# Design review: a nanobody against Synechocystis glutaminase

Target, glutaminase (glsA) from Synechocystis sp.: MGIGVNSDPKVVHHQSIPKPNAMAIANYRAITTKQWQTWVEAARLQALNGKLPQYIPQLSLVDPGNFALDIGDQNGIIYEAGDTDLTFSLMSVVKPFLWLYILHHRGWQWAEQKVGDRPSHLPFNSVEQLEQDGGYPRNTMVNSGAICLAGHIPGATIEQRCENFLTWLNHTAQCQLWLDQELLASVHSLPNPRNLAIAHLLAAKGYVEDATLALETYNQLCCLSGCLKDLFKLGLMLQCPQPPLQPDTTARVKATMAKAGLYEMSEAFFRRTGFICKSGVSGLILACLPAPSPTIFACYSPPLNEEGNPVAPLALLEFLAEFTSRN

Starting nanobody: EVQLVESGGGLVQPGGSLRLSCAASGFTFSSYGMAWYRQAPGKGRELVAGIYSGGSTSYADSVKGRFTISRDNAKNTLYLQMNSLRPEDTAVYYCATAQWDSKGTLEIYWGQGTLVTVSS

Predicted complex (target, then binder):
């Protein structure tokens, strides 16, 4: 039993939910290398209980043992593990940055006419939720919201729209993201009738002008790829925005992530931990951790739980949450 | 109660082969991923191979192409076929699995280990 995890933790207690500041006092630099190594070992063992997504062929073929972790702040990396040169697609992790793009260029007043900022009561790809809401997407972390926003990126062609977004994101976050053409082909090889229905409903209700352009732009954005360094820099941009990004704009994006970034568990997880997260089905979690110095957690591990959240990154966040509750 | 019992270790010459077994009981074996770890004298424990609940496998770079992890769900047994053994493969080999307990604590279950010695 000599593994680092306490067999009788006090983690079951939502006794610290009242304010994020009460939960936010943690010195992640005080965590020892041995403690990190123990937590990473446990998280990667737990990942053996996850599964690769089967509905996108390219993602089902990755090495499920792939792992990369960076945690740090604007002053640098606190801890790093795994193979940080591994590349991966952003998939749904792109959605916060699409929201950021639209808010930055169009402003909140325009954006709220196109998408809401409320949690969904049905799955992230639900046509039924969109129908019940008259074509108005619940939020930007679900497919209806992201497809709607993708339909509003400027450009005459799908490729120009993706390039406009990609160029902006790479410049603003100082990333080296690219469009993975092989992954895009894999996405195209399988029908997605739910996303198609969503795009047509958005167009029929006047939320996008062209269903095909909106859907295919969204598909390309999900296939934007990078490495762990890029993911960390994306998190740094959210936590430490630099001009011309306004702090209020990144704060709105983080508020949406807290409500909807982890599927069904989003609000409860944020309320318990103060961690603001976005997961992606390629195996990513990007999280903004409250701390005296704003902290970024970026982790890649392909196996997913049944809700679609990556198993090892979630386990690591649970260990971090337990660490902060013991202070 | 989860129990894991390794067997099949021993002394072998470089280039030789061994097959390790891990008998599992106390849980629904087919529902959980399993791993082999090893620990050489004076070194930390390292992951050797994993088999996921969905059937996918993964290997440490140092053993790729030489070792094969497999399982027999009908017998509740995990295997590690080790070929082309080298002196640096000398270690105690452990099987492991992880489960969340009812208190929300992640528990890692280890076997007692089986010693593999690769000696010229």
């Amino acid at each position: 039993m000599g593994i680092g995890v306490n067999s009788d933790p006090k983690v079951v207690h939502h006794q610290s939910i009242p304010k994020p500041n009460a939960m936010a006092i943690a010195n992640y630099r005080a965590i020892t290398t041995k403690q990190w190594q123990t937590w990473v070992e446990a998280a990667r063992l737990q990942a053996l209980n996850g599964k690769l997504p089967q509905y996108i062929p390219q993602l089902s073929l990755v090495d499920p043992g792939n792992f990369a972790l960076d945690i740090g702040d604007q002053n640098g990396i606190i801890y790093e593990a795994g193979d940080t040169d591994l590349t991966f697609s952003l998939m749904s992790v792109v959605k916060p940055f699409l929201w950021l793009y639209i808010l930055h260029h169009r402003g909140w007043q325009w954006a709220e006419q196109k998408v809401g900022d409320r949690p969904s009561h049905l799955p992230f790809n639900s046509v039924e939720q969109l129908e019940q809401d008259g074509g108005y997407p619940r939020n930007t972390m679900v497919n209806s919201g992201a497809i709607c926003l993708a339909g509003h990126i400027p450009g005459a062609t799908i490729e120009q729209r993706c390039e406009n977004f990609l160029t902006w994101l790479n410049h603003t976050a100082q990333c080296q993201l690219w469009l993975d053409q092989e992954l895009l082909a894999s996405v195209h090889s399988l029908p997605n009738p739910r996303n198609l229905a969503i795009a047509h409903l958005l167009a029929a209700k006047g939320y996008v002008e062209d269903a095909t352009l909106a859907l295919e732009t969204y598909n390309q954005l999900c296939c934007l790829s990078g490495c762990l360094k890029d993911l960390f820099k994306l998190g740094l941009m959210l936590q430490c925005p630099q001009p011309p990004l306004q702090p209020d704009t990144t704060a709105r994006v983080k508020a949406t992530m807290a409500k909807a970034g982890l599927y069904e568990m989003s609000e409860a997880f944020f309320r318990r931990t103060g961690f603001i997260c976005k997961s992606g089905v390629s195996g990513l979690i990007l999280a903004c951790l409250p701390a005296p110095s704003p902290t970024i957690f970026a982790c890649y591990s392909p196996p997913l739980n049944e809700e679609g959240n990556p198993v090892a990154p979630l386990a690591l966040l649970e260990f971090l949450a337990e660490f902060t509750s013991r202070n | 109660e989860v129990q894991l019992v390794e067997s099949g270790g021993g002394l072998v010459q470089p280039g030789g082969s061994l097959r390790l077994s891990c008998a599992a009981s106390g849980f629904t074996f087919s529902s959980y991923g399993m791993a082999w770890y090893r620990q050489a004298p004076g070194k930390g424990r390292e992951l050797v191979a994993g088999i996921y609940s969905g059937g996918s496998t993964s290997y440490a770079d140092s053993v790729k192409g030489r070792f094969t992890i497999s399982r027999d769900n009908a017998k509740n047994t995990l295997y590690l076929q080790m070929n082309s053994l080298r002196p640096e493969d000398t270690a105690v080999y452990y099987c492991a699995t992880a489960q969340w307990d009812s208190k929300g604590t992640l528990e890692i279950y280890w076997g007692q280990g089986t010693l593999v010695t690769v000696s010229s």

The site is a helical stretch of the target from E41 to N49, together with nearby loops carrying D63, P64, G65 and P303. Target L45 sits among binder Y37, A96, A98, I108 and W110, while target E41 forms a salt bridge with framework R45. The binder's CDR2 meets target L48 and the loops, and CDR3 covers target A42 and Q46.

Residues are numbered sequentially along each chain, not by an antibody scheme. All structures and binding changes here are computed, not measured.

## S to E at position 102, L to F at 106, E to Y at 107

Relative to the starting nanobody, which is the first working design, these edits make a far poorer predicted binder. In CDR3, F106 keeps leucine's contacts with target A42, Q46 and F319 and adds V11 and H13. Binder Y107 reaches target S7 and H13, while position 102 stays unengaged. The pose shifts, and the extra contact with the target's N-terminal segment may come at the expense of the original fit.

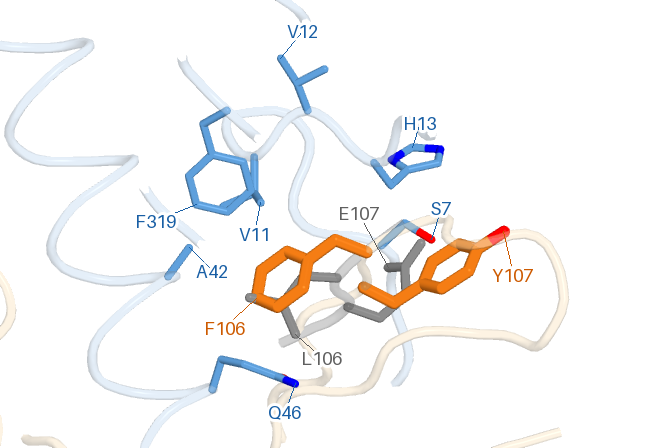
L to F at 106 and E to Y at 107 near target S7, H13 and F319, with old side chains gray, new ones orange and target residues blue. In every panel, a dashed line is a polar contact in that particular model; the text follows the consensus of the predictions, so the two can differ.

## A to S at position 98, E to Y at 107, I to D at 108

These CDR3 edits leave predicted affinity about where it is. Binder S98 adds contact with target Q46, and Y107 lies along target N6 to P9. Binder D108 keeps target L45 but gives up A42. In the shifted pose, framework Y37 leaves the helix, so gains and losses may cancel.

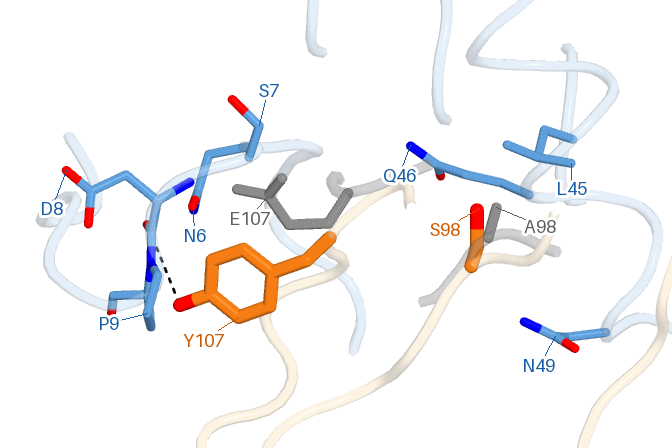
E to Y at 107 and A to S at 98, with target N6 to P9, L45, Q46 and N49.

## A to S at position 98, W to F at 100, L to Y at 106, E to T at 107

One would expect this mutant to bind about as tightly as the working design. Binder S98 and Y106 form new hydrogen bonds to the helix, and F100 reaches beyond target Q46 to the N terminus, A315, E318 and F319. Binder T107 makes no lasting contact. The pose moves, and losing the framework's Y37 contacts and R45 salt bridge plausibly offsets the additions.

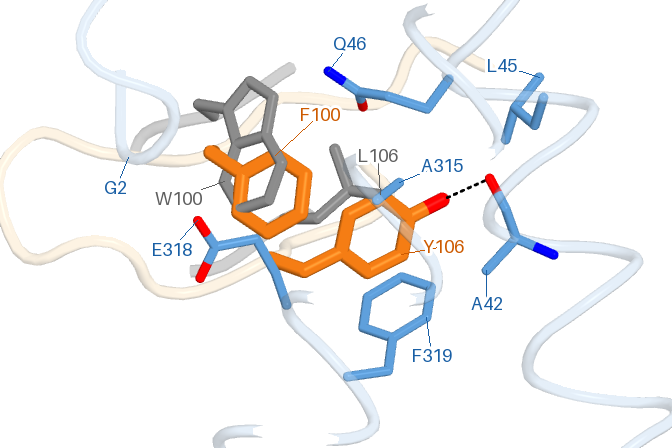
W to F at 100 and L to Y at 106, with target G2, A42, Q46 and F319.

## A to S at position 98, D to L at 101

As modelled, this mutant engages the target less strongly than the working design. Binder S98 hydrogen-bonds to target Q46, and the pose shifts. CDR3 position 101 has no stable contact before or after, so the contacts do not explain the decline.

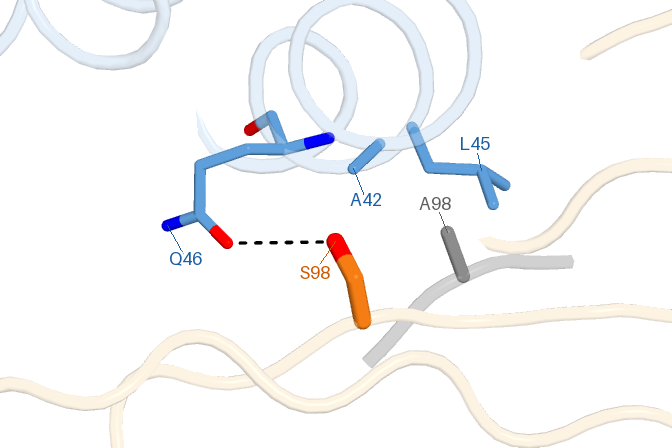
A to S at 98 beside target A42, L45 and Q46.

## A to S at position 98, D to L at 101, L to K at 106, I to D at 108

Introduce these edits and predicted binding hardly shifts. Binder S98 gains target Q46, while K106 retains only target Q46 and D108 only target L45. Elsewhere, binder A35 meets target L48, but CDR2's Y52 loses its hydrogen bonds to the target loop, perhaps an even trade.

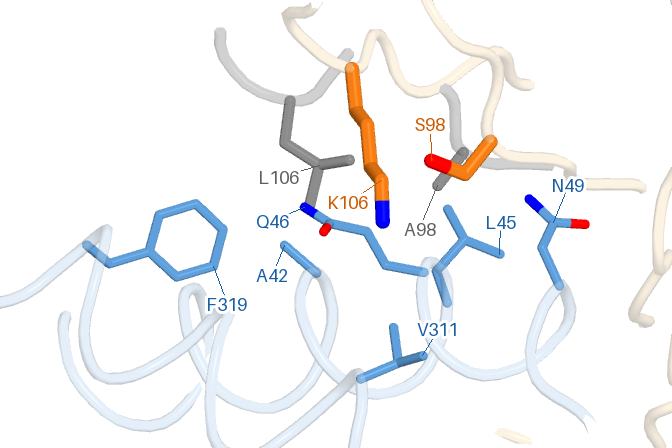
A to S at 98 and L to K at 106, with target A42, L45, Q46 and F319.

## A to S at position 98, L to Y at 106, I to D at 108

Swap these in and the nanobody ends up a stronger predicted binder. Binder S98 adds target Q46, Y106 rests on that residue alone, and D108 keeps target L45. Binder A35 gains target L48, and binder S58 hydrogen-bonds to target D63. Unlike in the previous mutant, binder Y52 keeps its hydrogen bonds, which may help explain the gain. All three edits enter the working design.

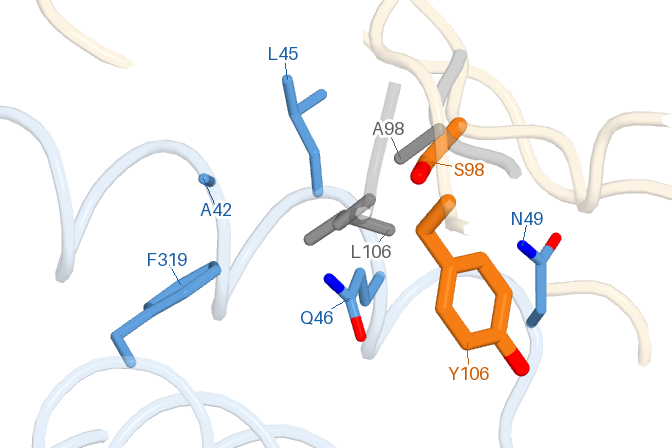
A to S at 98 and L to Y at 106, with target L45, Q46 and N49.

## Y to L at position 32, T to K at 57, A to Y at 96, Y to G at 106

Relative to the working design, this set makes a much poorer predicted binder. Binder positions 32 and 57 remain peripheral. Binder Y96 extends from target L45 to L48, G106 lets go of target Q46, and the salt bridge to target E41 disappears. A ring at 96 may crowd the helix, though its effect is not isolated.

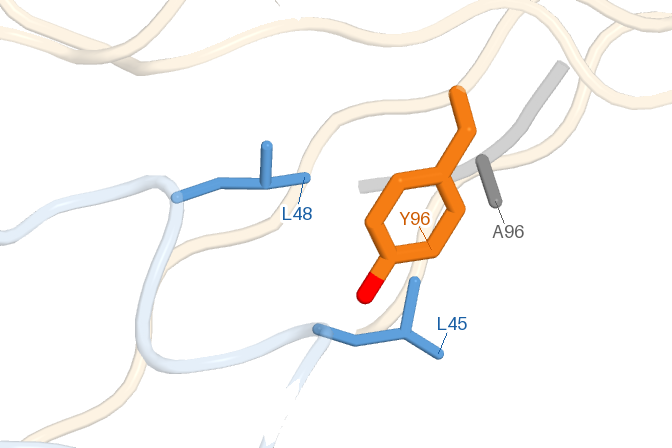
A to Y at 96 against target L45 and L48.

## M to Y at position 34, G to Y at 50, S to Y at 56, S to Q at 98

These edits sharply weaken predicted affinity. Beforehand, binder M34 and G50 graze target L48, S56 touches target P64, and S98 sits against the helix. The mutant cannot be placed reliably, so its contacts are unknown. Four larger side chains may be too much for this close-fitting surface.

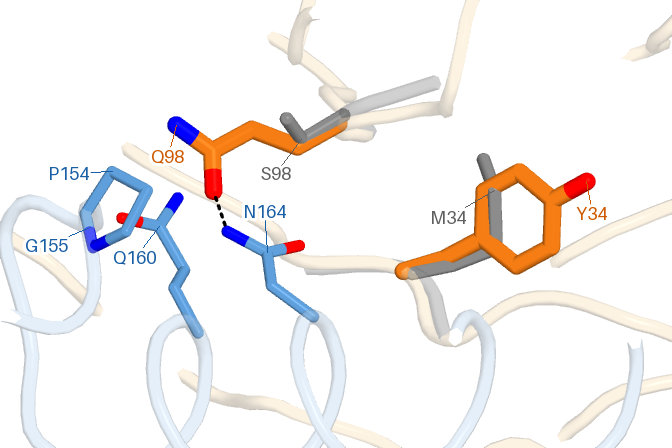
S to Q at 98 and M to Y at 34, with the old binder overlaid on the new pose near target P154, G155, Q160 and N164.

## Q to T at position 99, K to S at 103, Y to R at 106, E to T at 107

One would expect this mutant to bind more tightly than the working design. Binder R106 keeps the contact with target Q46 and adds a hydrogen bond, a natural pairing of guanidinium and amide. The other three CDR3 positions have no lasting contact either way, but could contribute through loop shape or charge. All four edits are carried forward.

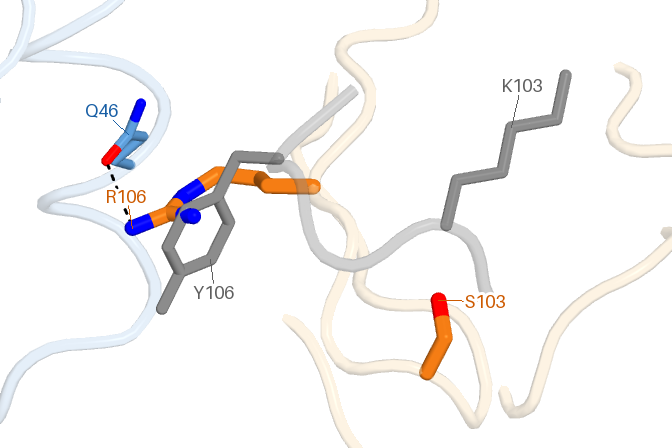
Y to R at 106 and K to S at 103, with target Q46.

## S to R at position 102, R to L at 106, D to L at 108

This mutant is predicted to engage the target far less strongly than the working design. Binder L106 trades the hydrogen bond to target Q46 for contact with A42 and F319. Binder L108 moves from target L45 to A42, and position 102 stays free. Framework Y37 also loses target L45, suggesting that the helix is less well seated.

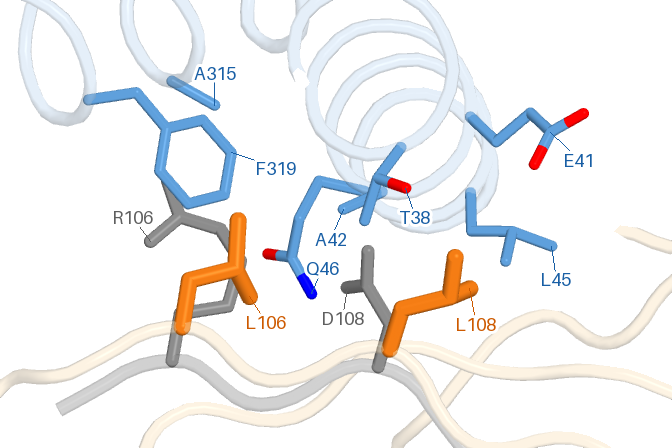
R to L at 106 and D to L at 108, with the old binder overlaid on the new pose near target A42, L45, Q46 and F319.

## G to A at position 50, W to R at 100, D to Q at 108

Introduce these edits and you get a slight improvement in predicted binding. Binder Q108, longer than aspartate and uncharged, reaches target A42 as well as L45, which may account for the gain. Binder A50 only brushes target L48, as glycine does, and R100 gives up tryptophan's contact with target N49. This mutant becomes the working design.

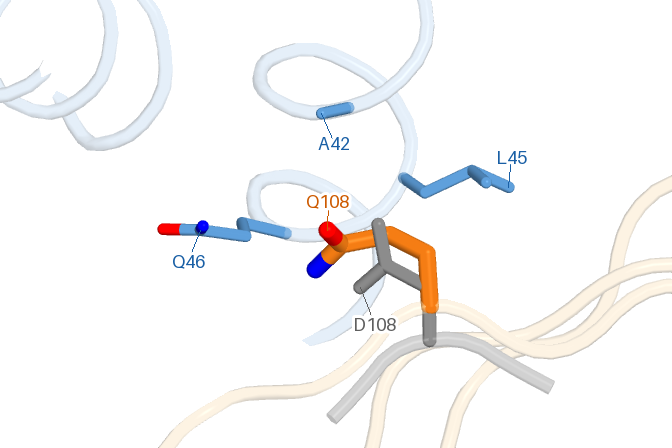
D to Q at 108 beside target A42, L45 and Q46.

## A to G at position 50, R to W at 106, Q to D at 108

Swap these in and the nanobody is expected to bind much like the working design. Binder W106 hydrogen-bonds to target Q46, which arginine now only rests against, and reaches N49. Binder D108 loses target A42, possibly cancelling that gain, and position 50 remains marginal. The edits are not kept.

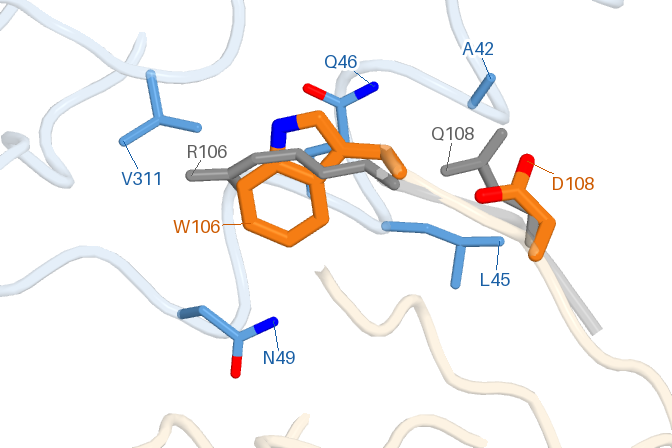
Q to D at 108 and R to W at 106, with target A42, L45, Q46 and N49.

## T to I at position 57, Q to N at 108

Relative to the working design, this pair makes a roughly equivalent predicted binder. Binder N108 keeps target L45 and exchanges packing against A42 for a hydrogen bond to its backbone. In CDR2, I57 skims target D63 and P64 just as threonine does. Either amide seems acceptable at 108, and the working design stands.

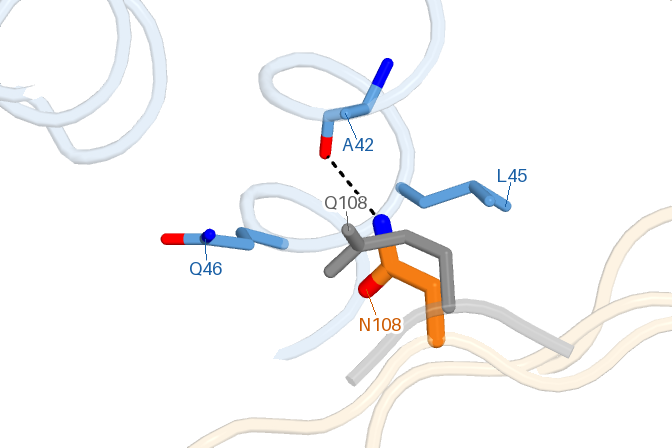
Q to N at 108 beside target A42, L45 and Q46.

## G to W at position 33

This single CDR1 edit greatly weakens predicted affinity and is dropped. The backbone of binder G33 hydrogen-bonds to target N49, whereas the mutant has no dependable pose. Such a close approach probably leaves no room for an indole ring.

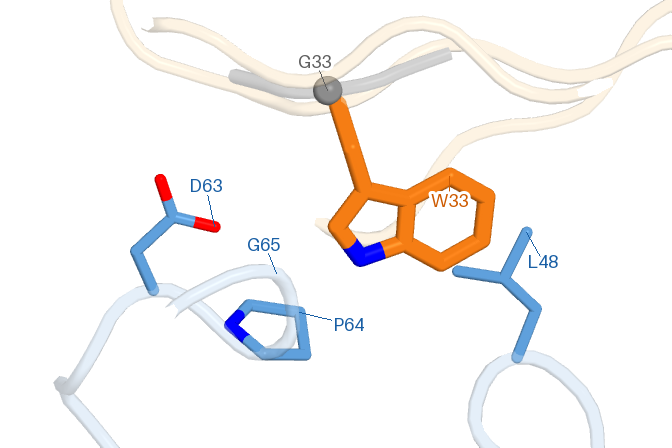
G to W at 33, with the old binder overlaid on the new pose near target L48, D63, P64 and G65.

## The final design and what the target wants

The best design is predicted to bind far better than the start. It carries G to A at position 50, A to S at 98, Q to T at 99, W to R at 100, K to S at 103, L to R at 106, E to T at 107 and I to Q at 108.

Final sequence: EVQLVESGGGLVQPGGSLRLSCAASGFTFSSYGMAWYRQAPGKGRELVAAIYSGGSTSYADSVKGRFTISRDNAKNTLYLQMNSLRPEDTAVYYCATSTRDSSGTRTQYWGQGTLVTVSS

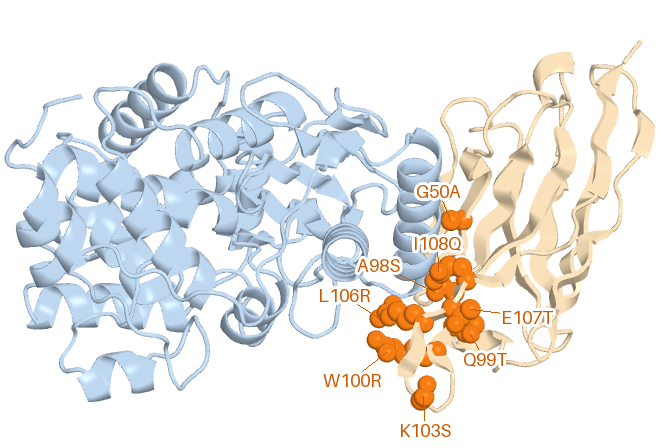
The final complex, with the target pale blue, the binder pale orange and the changed side chains as orange spheres.

The predictions favor enclosing target L45 with binder Y37, W110 and small residues at 96 and 98, while framework R45 pairs with target E41. They also favor keeping the aromatic Y52 of CDR2 against target A47, L48, P64 and P303, with its hydrogen bonds to the loop backbone. Binder S58 and K64 supply polar partners for target D63, and the backbones of binder G33, S53 and S98 hold target L48 and N49.

At binder 106, the predictions lean toward a side chain that can both cover and hydrogen-bond to target Q46, such as arginine or tryptophan. At 108 they lean toward a polar residue that still touches target L45, such as glutamine or asparagine. Both preferences are inferred from combined edits.

They disfavor tryptophan at binder 33 and, less certainly, added bulk around 34, 50, 56, 96 and 98. Extra contact with the target's N-terminal segment never comes with a predicted gain.